Editing a nanobody against pyrimidine/purine nucleoside phosphorylase

The starting design is a nanobody that sets its CDR2 loop against the strands of its target, pyrimidine/purine nucleoside phosphorylase. All structures and binding effects described here are computed predictions, not laboratory measurements.

Target sequence: MSQFENVTIIKKANVYYDGKVTSRSILFQDGSKKTLGILMPGQYDFGTDEKEIMEILDGELLVKLPGQEVWSEIKGGQSFEVPAKSRFQMDVKKISDYCCSYIQNS

Starting nanobody: QVQLVESGGGVVQPGRSLRLSCAASGSNFLINEMGWYRQAPGKQRELVASIPHEFRIENYADSVKGRFTISRDNSKNTMYLQMNSLKPEDTAVYYCYATAYVIDSSGLVEEYNYWGQGTQVTVSS

Numbering runs sequentially along each chain. The binder's Phe55 nestles among target Phe46, Met54, Phe88 and Tyr98, and its backbone hydrogen bonds to that of target Gly47. Binder His53 and Glu54 make polar contacts, while Pro52, Arg56 and Ile57 pack alongside. The binder's CDR3 and framework add further contacts. Each trial edits the best binder so far, called the parent, and is compared with it.

What does p.Phe55Met do in CDR2?

Prediction: It is expected to hurt greatly. The parent's ring fills a largely aromatic pocket, whereas the variant cannot be placed reliably. Methionine is hydrophobic too, but its flexible chain probably substitutes poorly for a flat ring.

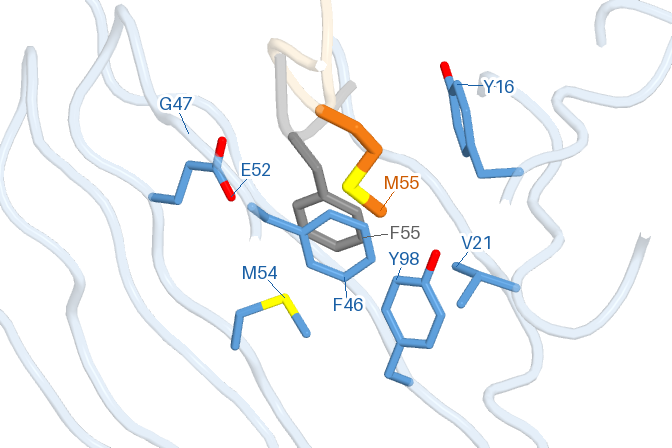
The p.Phe55Met edit, old side chain gray and new orange, with target Phe46, Met54 and Tyr98 in blue. Throughout, dashed lines are the polar contacts of just the one model drawn; the discussion ignores those that don't recur across predictions.

What about p.Arg56Val, next door?

Prediction: This is expected to hurt. Arginine lies along target Gly47, Thr48 and Asp49, bonding to the Thr48 backbone. Valine gains backbone hydrogen bonds with target Gly47 and Arg87 but loses that bond and the Asp49 contact, perhaps for lack of reach.

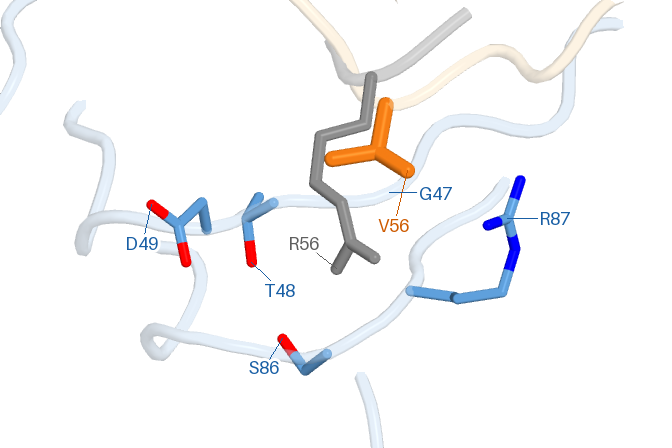
The p.Arg56Val edit beside target Gly47, Thr48, Asp49 and Arg87.

How does p.Tyr101Thr fare in CDR3?

Prediction: The edit is expected to hurt badly. Tyrosine rests on target Ile10, and with threonine no dependable arrangement emerges. A small polar side chain may leave that hydrophobic spot uncovered.

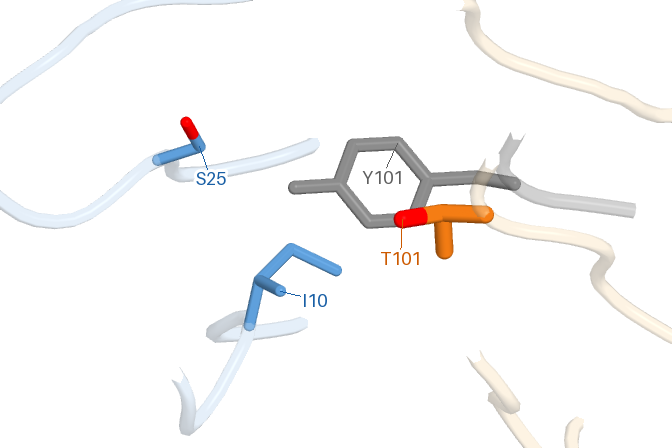
The p.Tyr101Thr edit with target Ile10 and Ser25.

What follows from p.Phe55Ser?

Prediction: Serine is expected to hurt severely, and the binder's position becomes uncertain. It presumably leaves empty the pocket that phenylalanine fills.

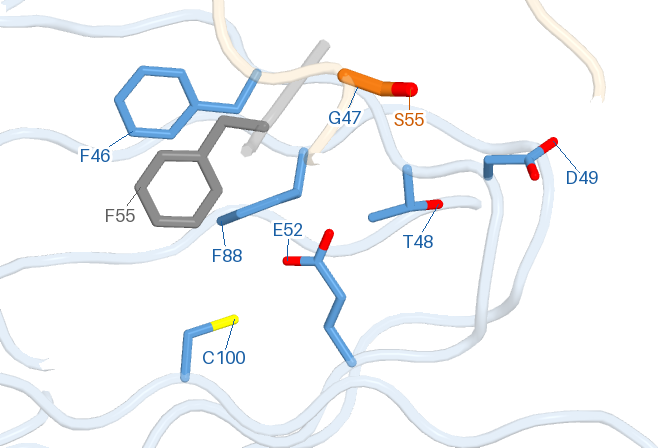
The p.Phe55Ser variant laid onto the parent's pose, near target Phe46 and Phe88.

What does p.Arg56Leu do?

Prediction: It is expected to help, and the variant becomes the parent. Leucine still lies against target Gly47, Thr48 and Asp49, though without arginine's hydrogen bond. Covering this stretch with a suitably shaped side chain seems to matter more than charge.

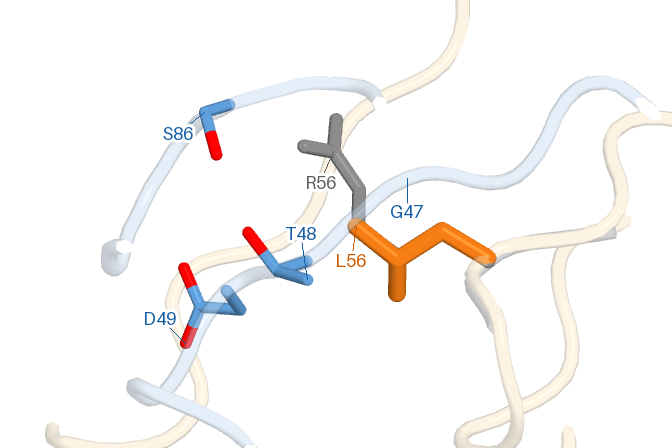
The p.Arg56Leu edit along target Gly47, Thr48 and Asp49.

How do p.Glu54Arg and p.Ile57Val fare together?

Prediction: They are expected to hurt greatly, leaving no trustworthy placement. In the parent, glutamate hydrogen bonds to target Ser23, Thr35 and Tyr98, and isoleucine meets target Tyr16, Tyr17 and Phe46. Arginine cannot accept those bonds, a plausible cause, but the edits are not separated.

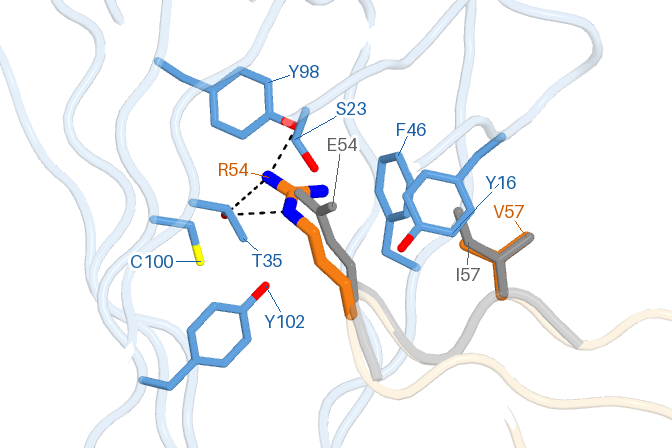
The p.Glu54Arg and p.Ile57Val edits with target Tyr16, Ser23, Thr35 and Phe46.

And p.Leu56Val with p.Ile57Phe?

Prediction: This pair is expected to hurt. Both positions keep their packing partners, valine adds a backbone bond to target Gly47, and binder Phe55 picks up target Tyr16. These contacts do not explain the decline.

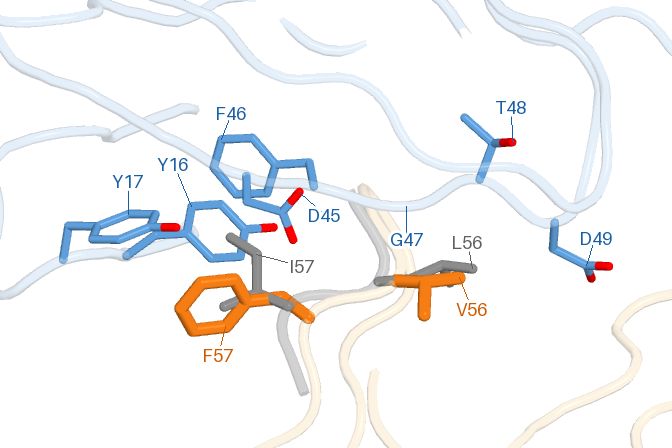
The p.Leu56Val and p.Ile57Phe edits near target Tyr16, Phe46 and Gly47.

What happens with p.Phe55Glu and p.Ile57Met?

Prediction: Together they are expected to hurt badly. Both original residues lean on target aromatics, and the variant finds no convincing fit. Burying a charge in the pocket is probably costly, although methionine may contribute.

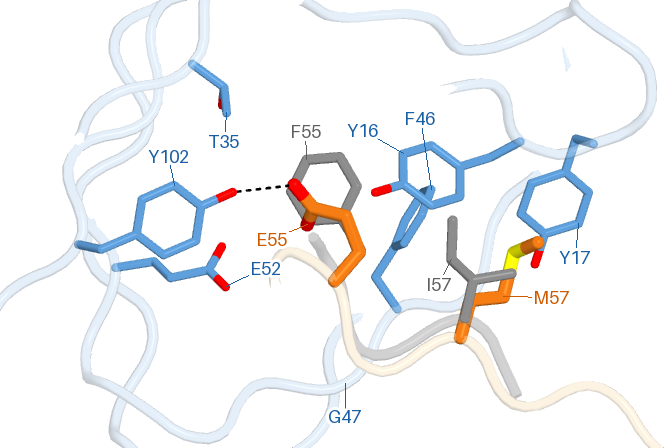
The p.Phe55Glu and p.Ile57Met edits with target Tyr16, Phe46 and Glu52.

What about p.Leu56Phe with p.Glu111Ser in CDR3?

Prediction: The combination is expected to hurt greatly, and its docking is unresolved. The parent's glutamate only grazes target Lys12, so suspicion falls on fitting a bulky ring into leucine's place along target Gly47 to Asp49, though neither edit is tested alone.

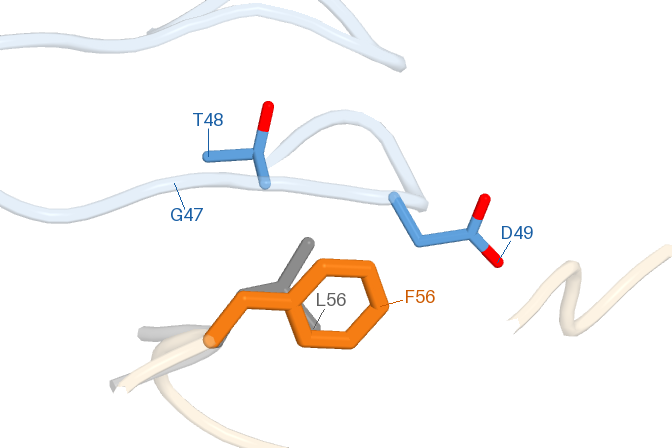
The p.Leu56Phe edit beside target Gly47, Thr48 and Asp49.

What do p.Ile57Trp and p.Tyr101Trp do?

Prediction: They are expected to hurt. Binder Trp57 keeps isoleucine's partners, and Trp101 extends from target Ile10 to Ser25 and Leu27. Meanwhile binder His53 trades hydrogen bonds to target Lys33 and Glu50 for one to Ser25, and leaves target Tyr102. The larger rings may displace the loop.

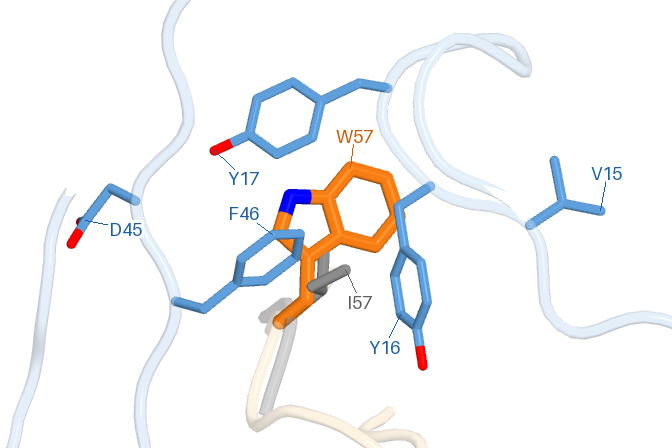
The p.Ile57Trp edit with target Tyr16, Tyr17 and Phe46.

How does p.Pro52Ser fare with p.Tyr101Met?

Prediction: These edits are expected to hurt severely. Proline rests on target Tyr16 and tyrosine on target Ile10, but the variant is too uncertain for contacts to be assigned. Losing either ring could be responsible.

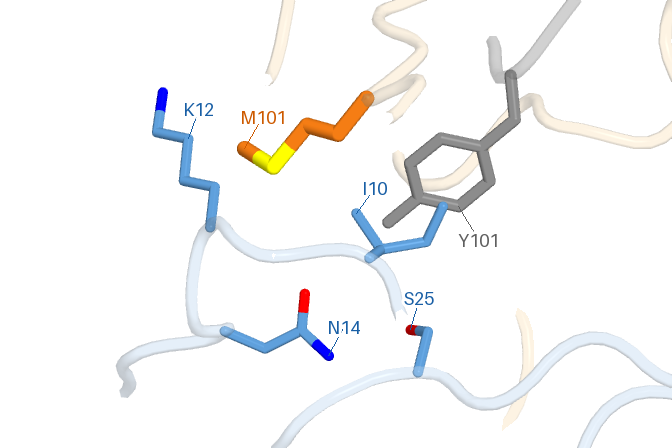
The p.Tyr101Met edit laid onto the parent's pose, near target Ile10 and Ser25.

What comes of p.Glu58Thr and p.Glu110Asp?

Prediction: The pair is expected to help, and both edits carry forward. Binder position 58, in CDR2, gives up a salt bridge with target Arg87, while position 110, in CDR3, has no lasting contact before or after. The contacts leave the gain unexplained, but the bridge appears dispensable.

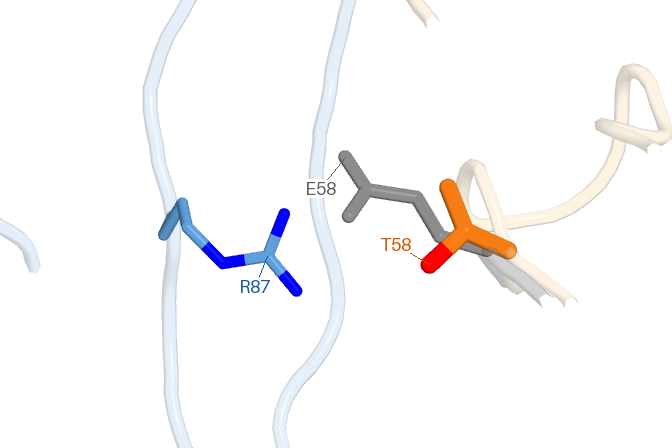
The p.Glu58Thr edit and target Arg87.

What about p.Leu56Ala with p.Val109Gly?

Prediction: Trimming both is expected to hurt greatly, and no reliable complex results. Leucine covers target Gly47 to Asp49, and valine, in CDR3, touches target Thr8. Lost packing at either site, or a looser loop, could account for it.

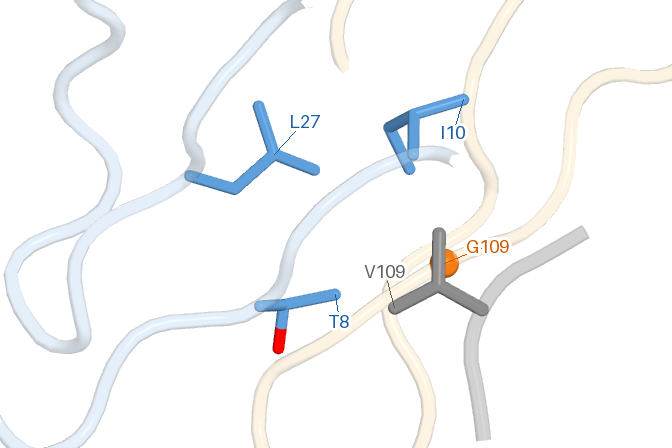
The p.Val109Gly edit laid onto the parent's pose, with target Thr8, Ile10 and Leu27.

How do p.Pro52Ala and p.Glu111Val fare?

Prediction: They are expected to help, and both join the parent. Alanine keeps proline's contact with target Tyr16, while valine brushes target Ile10 instead of Lys12. Binder Asn32 gains a hydrogen bond to target Asn14, though binder Leu30 and Phe55 lose packing on target Lys33 and Val21, respectively. The loops may settle differently, with neither edit singled out.

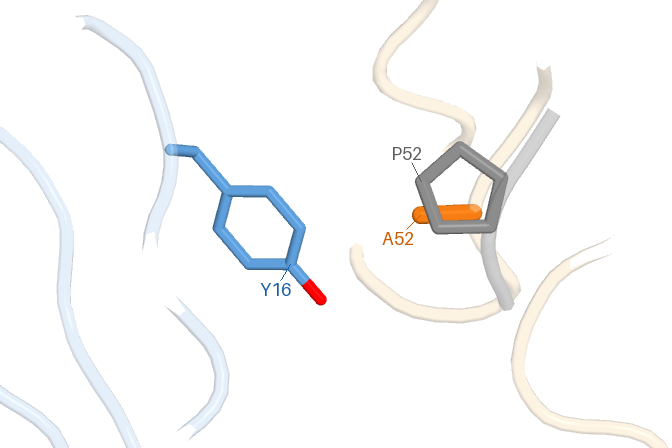
The p.Pro52Ala edit against target Tyr16.

What does p.Ile57Gly do?

Prediction: Glycine is expected to hurt badly. Packing against target Tyr16, Tyr17 and Phe46 dwindles to a faint touch on Tyr16. Binder Glu54 gains a hydrogen bond to that tyrosine, but binder Asn32 loses its bond to target Asn14. The aromatic patch apparently needs a hydrophobic cover.

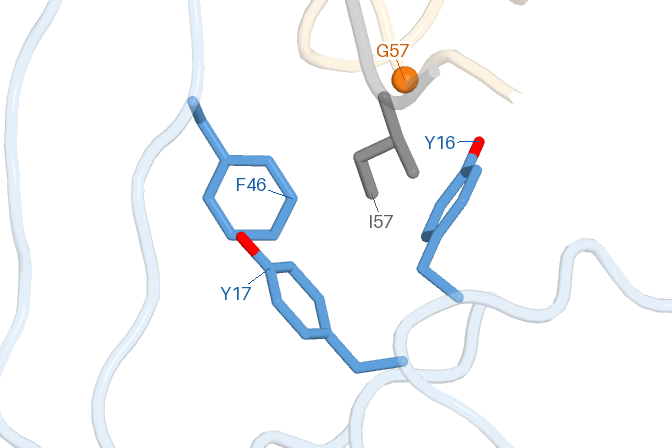
The p.Ile57Gly edit with target Tyr16, Tyr17 and Phe46.

What happens with p.Leu30Ala in CDR1 and p.Phe55Tyr?

Prediction: The two are expected to hurt greatly. Alanine drops leucine's light contacts with target Leu27, Gly31 and Lys33. Tyrosine keeps the pocket contacts and adds target Glu52, while binder Asn32, Asn74 and Tyr101 lose contacts. The extra hydroxyl may crowd the pocket, but its effect is not isolated.

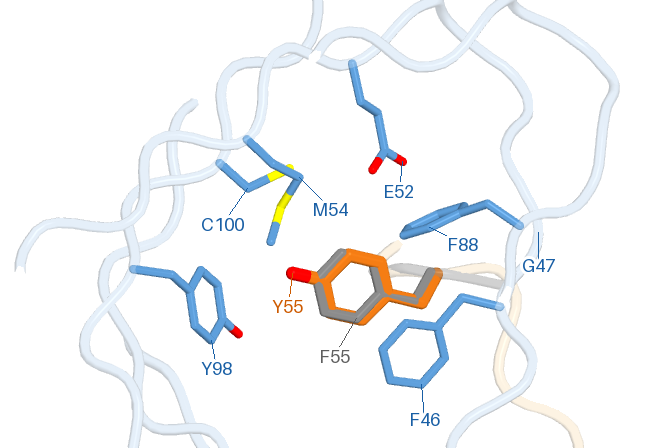
The p.Phe55Tyr edit among target Phe46, Glu52, Met54 and Phe88.

And p.Asn32Val in CDR1 with p.Phe55Leu?

Prediction: This is expected to hurt. Valine cannot make asparagine's hydrogen bonds to target Asn14 and Lys33. Leucine holds target Phe46, Phe88 and the Gly47 backbone bond, but misses Met54 and Tyr98. Either loss could matter.

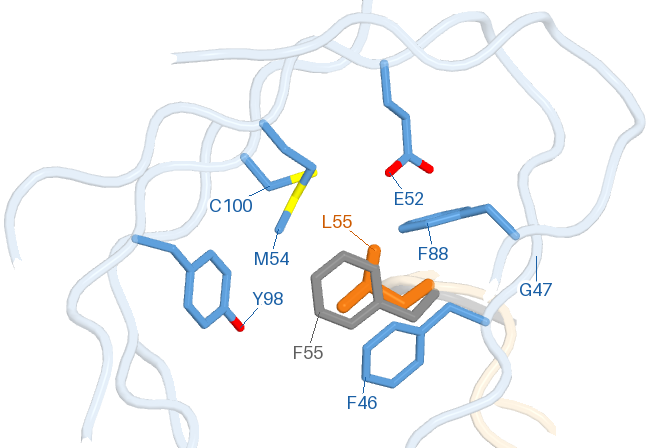
The p.Phe55Leu edit among target Phe46, Met54, Phe88 and Tyr98.

Which design comes out best?

It carries p.Pro52Ala, p.Arg56Leu, p.Glu58Thr, p.Glu110Asp and p.Glu111Val. It is predicted to be far better than the start, with a confidently modelled interface.

Final nanobody: QVQLVESGGGVVQPGRSLRLSCAASGSNFLINEMGWYRQAPGKQRELVASIAHEFLITNYADSVKGRFTISRDNSKNTMYLQMNSLKPEDTAVYYCYATAYVIDSSGLVDVYNYWGQGTQVTVSS

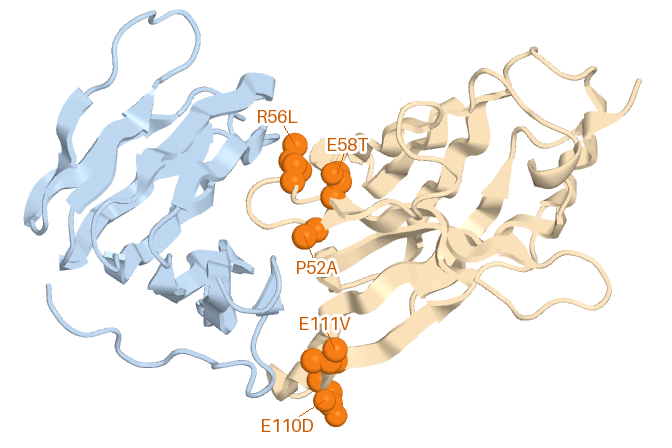
The final complex, target pale blue and binder pale orange, with side chains changed from the start as orange spheres.

What does this target want from a binder?

The predictions favor an interface carried by CDR2. That means binder Phe55 in the aromatic pocket, a medium-sized hydrophobic Leu56 along target Gly47 to Asp49, and binder Ile57 over target Tyr16, Tyr17 and Phe46. Binder His53 and Glu54 supply hydrogen bonds, and alanine suffices at position 52. Around this core, the favored binder keeps polar Asn32 and Asn74, an Asp73 salt bridge to target Lys85, and its own Tyr101 and Val109 over the patch of target Thr8, Ile10 and Leu27.

The predictions argue against replacing binder Phe55, stripping the side chain from position 57, or putting valine at 56 or threonine at 101. On the weaker evidence of paired edits, they also discourage reversing the charge at 54 and adding bulky rings at 56 or 57. Close fit appears to count for more than extra contacts.